Designing a minibinder against a TetR family regulator

The target is a TetR family transcriptional regulator from Saccharicrinis carchari.

Target sequence: MAKNESMMRIDNNTIIEKAREIVGRHGTKGLSVVRLARELDVGENDLLPFITKDDDVFLLLLLDLEANFIKLTRELSHENQSPDIELQLFFRRLYFIFEKNPHYRSIIFDDSLYRKNKNIAKTFMRIRDSVEYYLSKIIDEGKREKRFKTKQSTQLLVNSIILSFRSFVEDEHLINEMIRELQTLRVL

Starting binder sequence: MDKFEKYIKKKLKKIKKTKNKKKAHRAMLYFLMKIAESIAKKFKLPLSEAEKKMIKIFKEFSKKI

Backbone model:
């Protein structure tokens, strides 16, 4: 029996895009093989050649997020803006990326995904390390160029920004407040 | 056990329980980014030691992002 004939409209991209839409509308708990099959108008067995479990799809979506982060930071590095402007642009563009891609919020902020799969947890940690490295570089450069006047160590600042990361990708106004605090000398 | 670490963890947990999540996140940002030197002074710790302890705690709280 030729499987290609029974699966003529289904490929990896079709599955990934539908999974993205389901996660974006319903969160990670809304994604199941049953719902995916129903929304693609295929049988559940038609999906087995492409996905064996939800984790395979979630990992693909997470790798796509990582790729978009790398693309964003690469584009910003070629724009030759001062460090304070680059930091503002990074979070502003990331805010709009998350507005256009609600599924990124669902997968990155879902605690249960970290516990579910070793490869998913490893990929989350790699993304976090990449964000920490990128922010450290910008903040150090901003201090060196006297664009950031804060007395706090770069590592403390970066880890506090990451701790508040959800706020920055959900509330554009907080980005401006953070930048202003970095630019301001505070004496206590 | 450590009085400084207990203070920081207590503040983070209180912010986490705040009903208005946007207000809680904003308060966390301003509190933690602006006041490391003042908290270190309050507990009579060298700034570098206070920062090291805070970084450790922040990493524990943000592993889940």
């Amino acid at each position: 029996m030729a499987k290609n004939e029974s699966m003529m409209r289904i490929d990896n991209n079709t599955i990934i895009e539908k999974a993205r839409e389901i996660v974006g509308r319903h969160g990670t708990k809304g994604l199941s093989v049953v719902r995916l099959a129903r929304e693609l108008d295929v049988g559940e067995n038609d999906l087995l050649p492409f996905i064996t479990k939800d984790d395979d799809v979630f990992l693909l979506l997470l790798l796509d997020l990582e790729a978009n982060f790398i693309k964003l930071t690469r584009e910003l590095s070629h724009e030759n803006q001062s460090p304070d402007i680059e930091l503002q642009l990074f979070f502003r563009r990331l805010y709009f990326i998350f507005e256009k891609n609600p599924h990124y919020r669902s997968i990155i902020f879902d605690d249960s995904l970290y516990r579910k799969n070793k490869n998913i947890a490893k990929t989350f940690m790699r993304i976090r390390d990449s964000v920490e490295y990128y922010l450290s570089k910008i903040i150090d450069e901003g201090k060196r160029e006297k664009r950031f006047k804060t007395k706090q160590s770069t590592q403390l600042l970066v880890n506090s920004i990451i701790l508040s990361f959800r706020s920055f990708v959900e509330d554009e106004h907080l980005i401006n407040e953070m930048i202003r605090e970095l630019q301001t000398l505070r004496v206590l | 056990m450590d009085k400084f670490e207990k203070y920081i963890k207590k503040k983070l947990k209180k912010i986490k329980k705040t009903k208005n999540k946007k207000k809680a996140h904003r308060a966390m940002l301003y509190f933690l980014m602006k006041i490391a030197e003042s908290i270190a002074k309050k507990f009579k710790l060298p700034l570098s030691e206070a920062e090291k302890k805070m970084i450790k705690i922040f990493k524990e709280f943000s592993k889940k992002i």

None of these binders has been made or tested, so every structure and every effect on binding is a prediction.

1. What does p.Ser38Gln, a longer polar side chain in the binder's second helix, do? Result: predicted affinity stays about the same. Serine has no consistent partner on the target, while glutamine reaches the target's Leu188. That contact, at the very end of the target chain, seems to be worth little, and the starting design is kept.

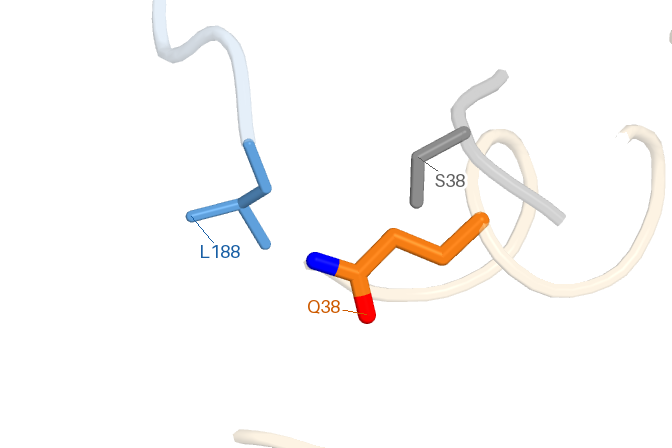
The mutation p.Ser38Gln near target Leu188, with the old side chain gray, the new one orange and target residues blue. Here and below, any dashes link polar atoms that lie close in one sampled model; the text counts only contacts that most of the models share.

2. How does the binder fare with p.Met33Leu, a branched side chain for a flexible one in the same helix? Result: there is no real change in predicted affinity. Leucine rests against the target's Met178 where methionine meets Leu182, and the backbone hydrogen bond to target Gln152 remains. This looks like an even trade of hydrophobic contacts, and methionine stays.

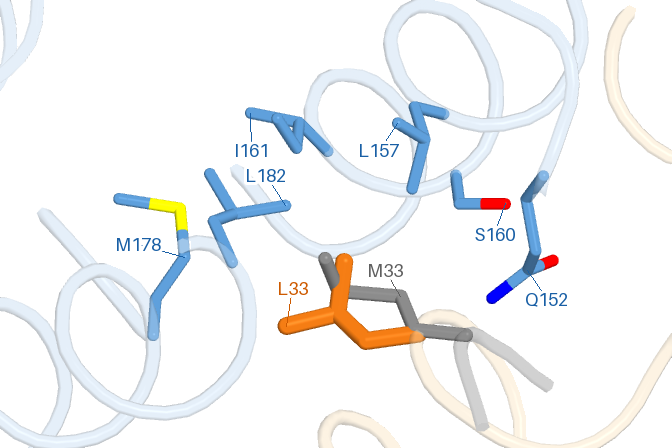
The mutation p.Met33Leu among target Gln152, Leu157, Ser160, Ile161, Met178 and Leu182.

3. What follows from p.Lys63Leu, which removes a charge from the binder's C-terminal loop? Result: predicted affinity rises. Lysine makes no lasting contact, and leucine only grazes the target's Ile108, Phe109 and Asp111. Elsewhere, binder Glu37 meets target Leu188, while binder Leu29 leaves target Phe168. A nonpolar residue may suit this partly hydrophobic patch, though such light contacts hardly explain the gain. This variant becomes the best design so far.

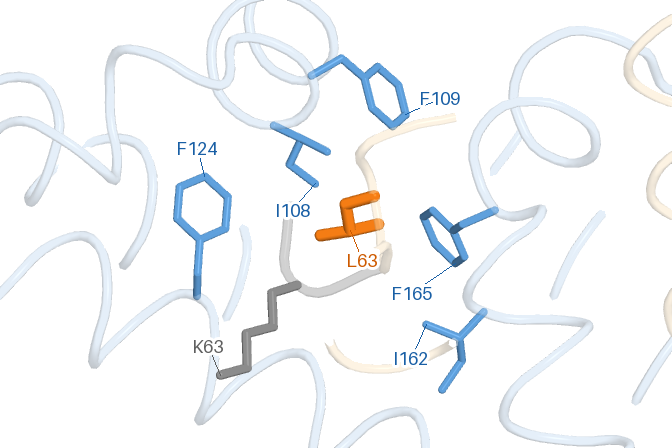
The mutation p.Lys63Leu, with the old binder overlaid on the new pose, near target Ile108, Phe109, Phe124, Ile162 and Phe165.

4. What is the effect of p.His25Glu, an acid early in the second helix? Result: predicted affinity falls. Glutamate lies against the target's Ser167 and Leu174 just as histidine does, but it brings a negative charge close to target Asp171. Repulsion between the carboxylates is the likely cost, and histidine is retained.

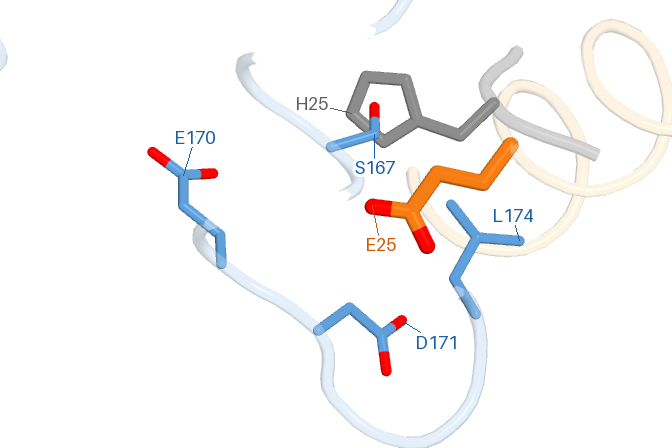
The mutation p.His25Glu beside target Ser167, Glu170, Asp171 and Leu174.

5. And if p.Leu32His puts a polar ring in the middle of that helix? Result: the variant's predicted affinity falls. Leucine contacts the target's Ser160 and Leu163, whereas histidine keeps only Ser160. A polar ring is probably a poor substitute for hydrocarbon beside the target's leucine, and the mutation is dropped.

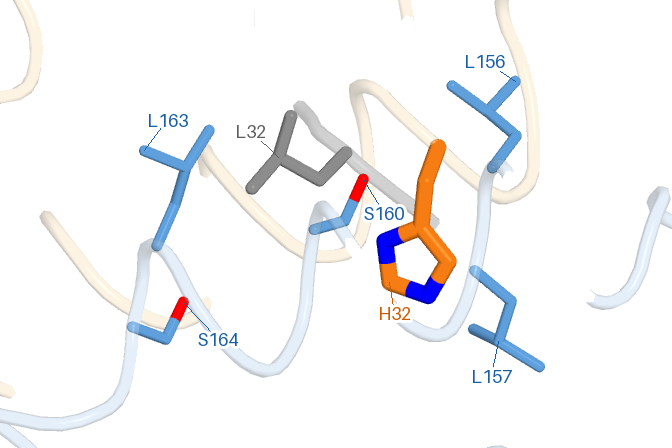
The mutation p.Leu32His with target Leu156, Leu157, Ser160, Leu163 and Ser164.

6. What happens when p.Ile35Ser makes a second-helix residue small and polar? Result: a rise in predicted affinity. Isoleucine only brushes the target's Gln152, but with serine the backbone at this position hydrogen bonds to it, as does the backbone of binder Ala36. Binder Lys34 also gains hydrogen bonds to the target backbone at Glu181 and Thr184. Removing bulk plausibly lets this stretch settle closer to the target. Ser35 is carried forward with Leu63.

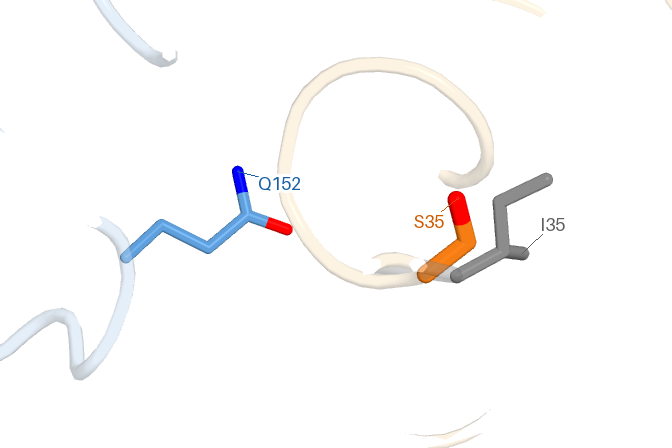
The mutation p.Ile35Ser next to target Gln152.

7. How does an aromatic ring at binder position 33, p.Met33Phe, compare? Result: predicted affinity rises sharply. Methionine in the best design so far touches the target's Leu157 and Leu182. Phenylalanine keeps these and the backbone bond to target Gln152, and adds target Ser160, Ile161, Phe168, Met178 and Glu181. The broad, rigid ring appears to fill a largely hydrophobic pocket between target helices that neither methionine nor leucine fills. Phe33 joins Ser35 and Leu63 in the best design so far.

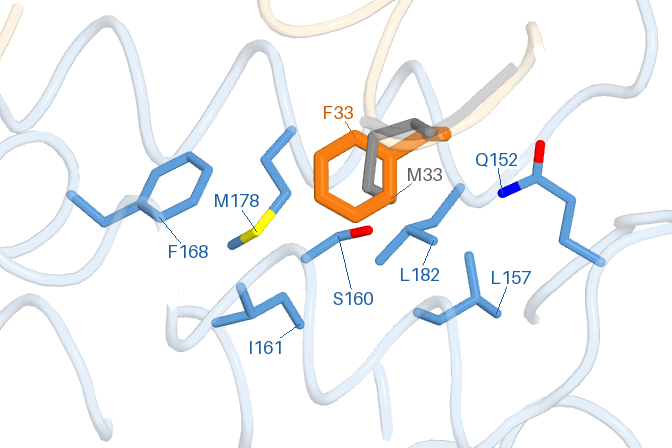
The mutation p.Met33Phe among target Gln152, Leu157, Ser160, Ile161, Phe168, Met178 and Leu182.

8. What does the same ring do next door, in p.Leu32Phe? Result: predicted affinity holds about level. Phenylalanine preserves the backbone hydrogen bonds to the target's Gln152 and Ser160 and extends its packing to Leu163 and Ser164. However, binder Phe33 loses its bond to target Gln152 and its contacts with Ser160 and Glu181. The gains and losses may cancel, and leucine stays.

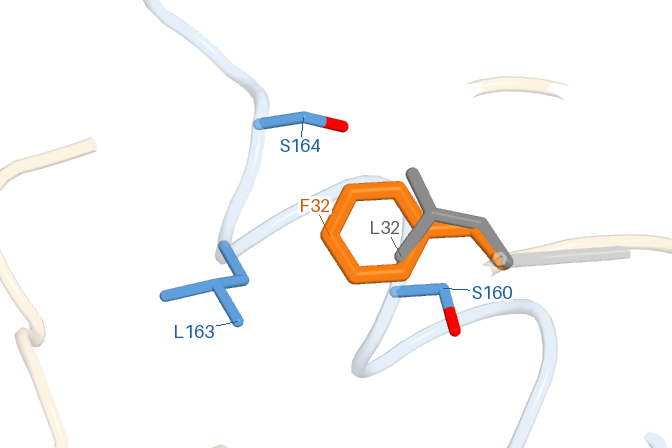
The mutation p.Leu32Phe facing target Ser160, Leu163 and Ser164.

9. What if p.Leu32Ala trims that side chain to a methyl group? Result: predicted affinity falls. Alanine still touches the target's Ser160 but loses the backbone bond to Gln152, and binder Leu29 parts from target Glu177 and Met178. Together with the histidine and phenylalanine variants, this suggests that position 32 needs both bulk and nonpolar character. The binder keeps Leu32.

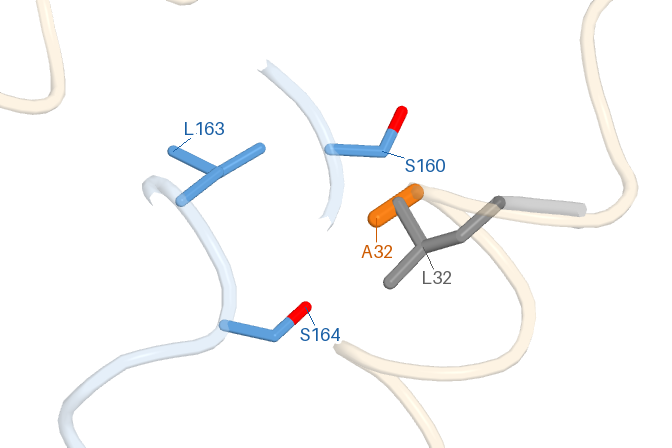
The mutation p.Leu32Ala facing target Ser160, Leu163 and Ser164.

10. Does p.Phe61Tyr, an added hydroxyl in the C-terminal loop, make a difference? Result: predicted affinity is essentially unchanged. Tyrosine rests on the target's Leu163, which phenylalanine only skims, and binder His25 gains a hydrogen bond to target Asp171. These additions bring no evident benefit, so the variant is set aside.

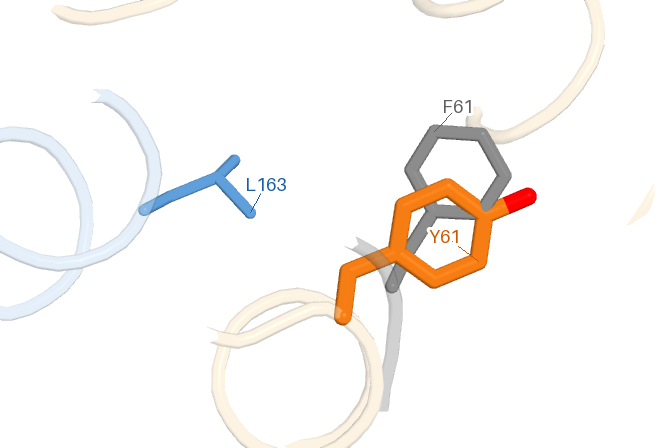
The mutation p.Phe61Tyr beside target Leu163.

11. What comes of p.Phe58Ile, a branched chain for a ring in the third helix? Result: a fall in predicted affinity. Phenylalanine spans the target's Leu156, Ser160 and Leu163, on successive turns of a helix. Isoleucine keeps Leu163 and picks up target Asn159, but gives up Leu156 and Ser160. It probably cannot cover the same surface, and the ring is kept.

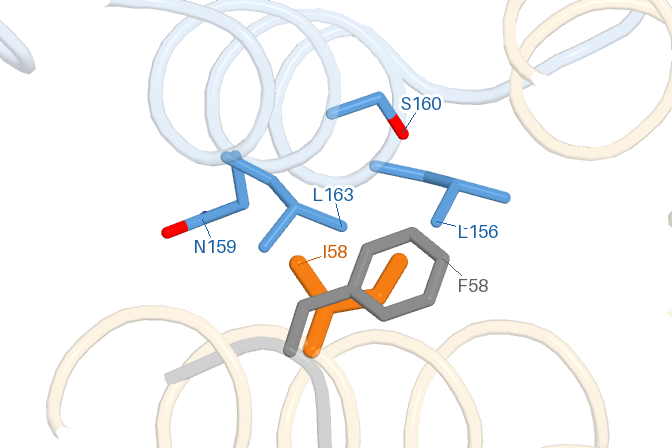
The mutation p.Phe58Ile against target Leu156, Asn159, Ser160 and Leu163.

12. How does the third helix respond to p.Ile55Val, which removes one carbon? Result: predicted affinity hardly moves. Valine meets the same target residues as isoleucine, namely Gln155, Leu156 and Asn159, so the extra carbon seems dispensable. With nothing gained, the binder retains Ile55.

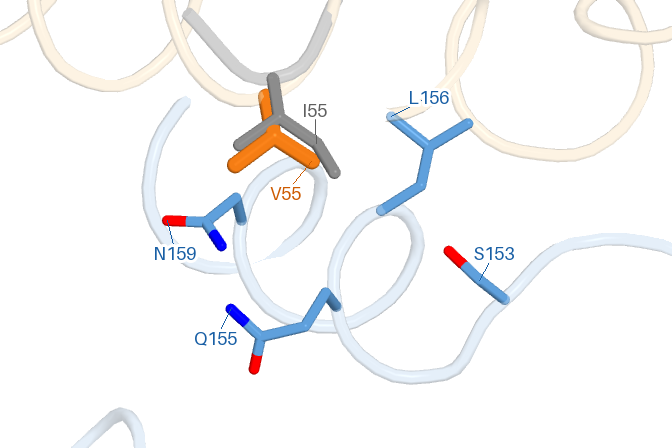
The mutation p.Ile55Val with target Ser153, Gln155, Leu156 and Asn159.

13. What about p.Glu51Lys, a charge reversal in the same helix? Result: predicted affinity falls steeply. Glutamate hydrogen bonds to both the backbone and the side chain of the target's Ser153, and lies against Gln152 and Leu156. Lysine bonds to Gln152 and still touches Leu156, but loses Ser153 entirely. A carboxylate can accept hydrogen bonds near the start of a target helix, which lysine's charged amine cannot, and this probably accounts for much of the loss. Glutamate stays.

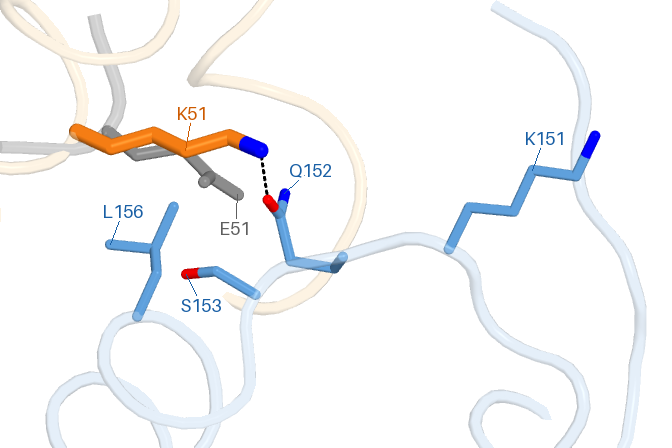
The mutation p.Glu51Lys near target Lys151, Gln152, Ser153 and Leu156.

14. What happens when p.Glu37Gln neutralizes an acid in the second helix? Result: predicted affinity remains much as it was. Glutamate forms a salt bridge with the target's Lys151, which glutamine scarcely reaches. Ion pairs open to water often contribute little, and that may be the case here. The best design so far is unchanged.

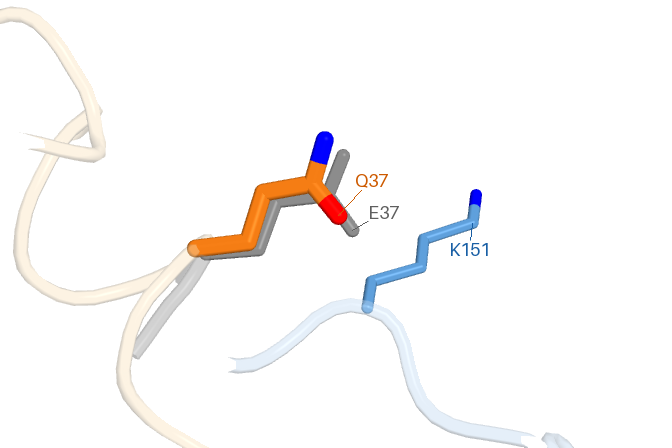
The mutation p.Glu37Gln beside target Lys151.

15. How does p.Ser35His, a ring at binder position 35, turn out? Result: predicted affinity falls. The backbone hydrogen bond to the target's Gln152 survives, but binder Phe33 loses contact with target Glu181 and Leu182, and binder Leu29 also leaves Glu181. Since histidine and isoleucine both trail serine, a large residue here may keep its neighbours from seating well. Serine is kept.

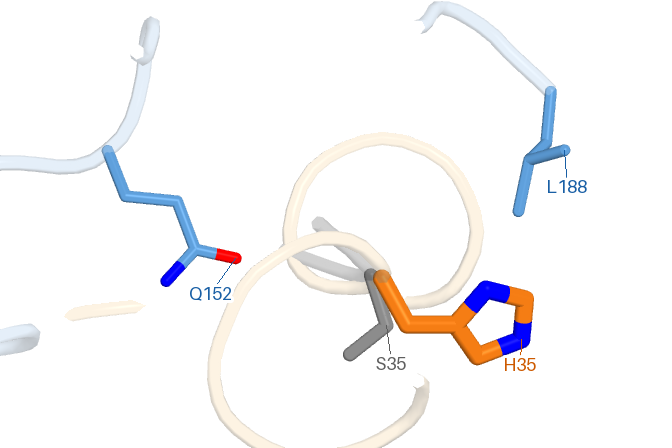
The mutation p.Ser35His with target Gln152 and Leu188.

16. What does p.Ala36Leu, more hydrophobic bulk one residue along, bring? Result: a large fall in predicted affinity. Alanine sits against the target's Gln152 and hydrogen bonds to it through the backbone. Leucine loses both interactions and makes only glancing contact with target Leu156. Further along the helix, binder Met28, Leu29 and Tyr30 lose contacts too, suggesting that there is no room for leucine and the helix is displaced. Alanine remains.

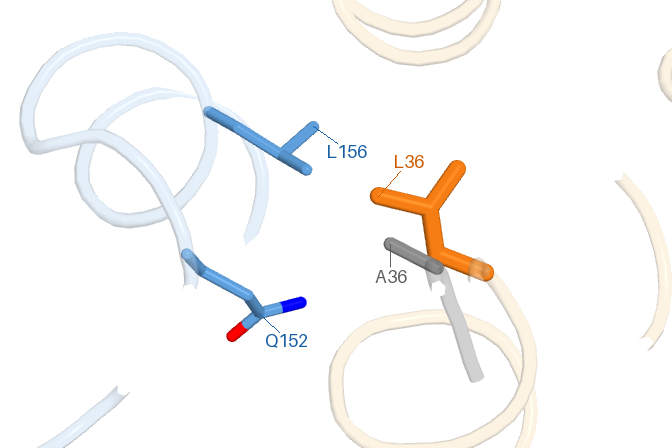
The mutation p.Ala36Leu near target Gln152 and Leu156.

17. Does a larger ring in the C-terminal loop, p.Phe61Trp, alter anything? Result: predicted affinity is about the same. Like tyrosine, tryptophan makes fuller contact with the target's Leu163, and binder Lys59 gains a salt bridge to target Glu132. Position 61 seems indifferent to which aromatic residue it carries, and phenylalanine stays.

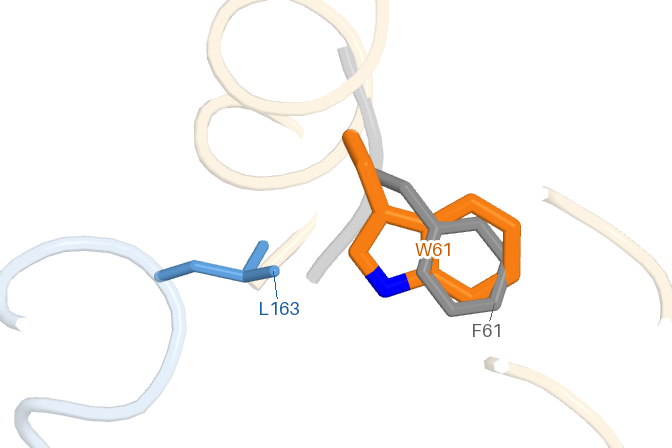
The mutation p.Phe61Trp beside target Leu163.

18. How does leucine serve in the third helix, in p.Phe58Leu? Result: predicted affinity falls. Leucine contacts only the target's Asn159, abandoning Leu156, Ser160 and Leu163. As with isoleucine, hydrophobicity alone appears insufficient without the reach and flat face of the ring. The mutation is not adopted.

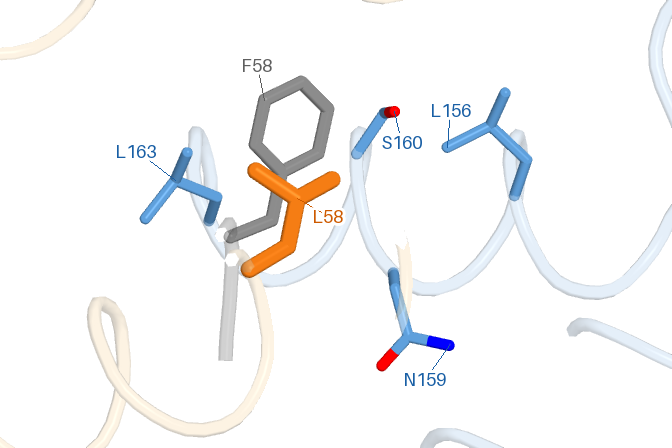
The mutation p.Phe58Leu against target Leu156, Asn159, Ser160 and Leu163.

The best design overall is variant 7, p.Met33Phe/p.Ile35Ser/p.Lys63Leu. Its predicted affinity is far above that of the starting design, and its interface is modelled with confidence.

Final binder sequence: MDKFEKYIKKKLKKIKKTKNKKKAHRAMLYFLFKSAESIAKKFKLPLSEAEKKMIKIFKEFSLKI

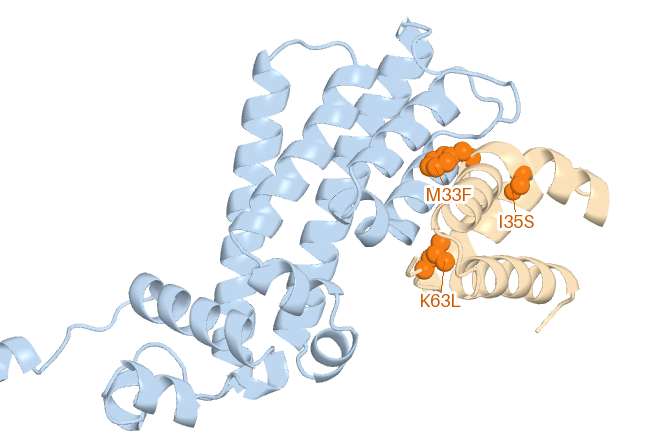
The whole final complex, with the target pale blue, the binder pale orange and the side chains that differ from the start as orange spheres.

So what does this target want from a binder? The predictions favor a hydrophobic core built on the binder's second and third helices. Phenylalanine at position 33 fills the pocket lined by target Leu157, Ile161, Phe168, Met178 and Leu182, and phenylalanine at 58 covers target Leu156, Ser160 and Leu163. Binder position 32 does best with a sizeable nonpolar residue, either leucine or phenylalanine.

Beside this core, the predictions favor small binder residues, Ser35 and Ala36, where the backbone approaches target Gln152, and a glutamate at 51 to hydrogen bond with target Ser153. Leucine is preferred to lysine at binder position 63, for less clear reasons. The substitutions tried at binder positions 37, 38, 55 and 61 make little difference, even when they add contacts.

The changes to avoid in the binder, by these predictions, are above all leucine at 36 and lysine at 51. They also weigh against bulk at 35, a tiny or polar residue at 32, an aliphatic replacement for the ring at 58, and an acid at 25, next to the target's Asp171.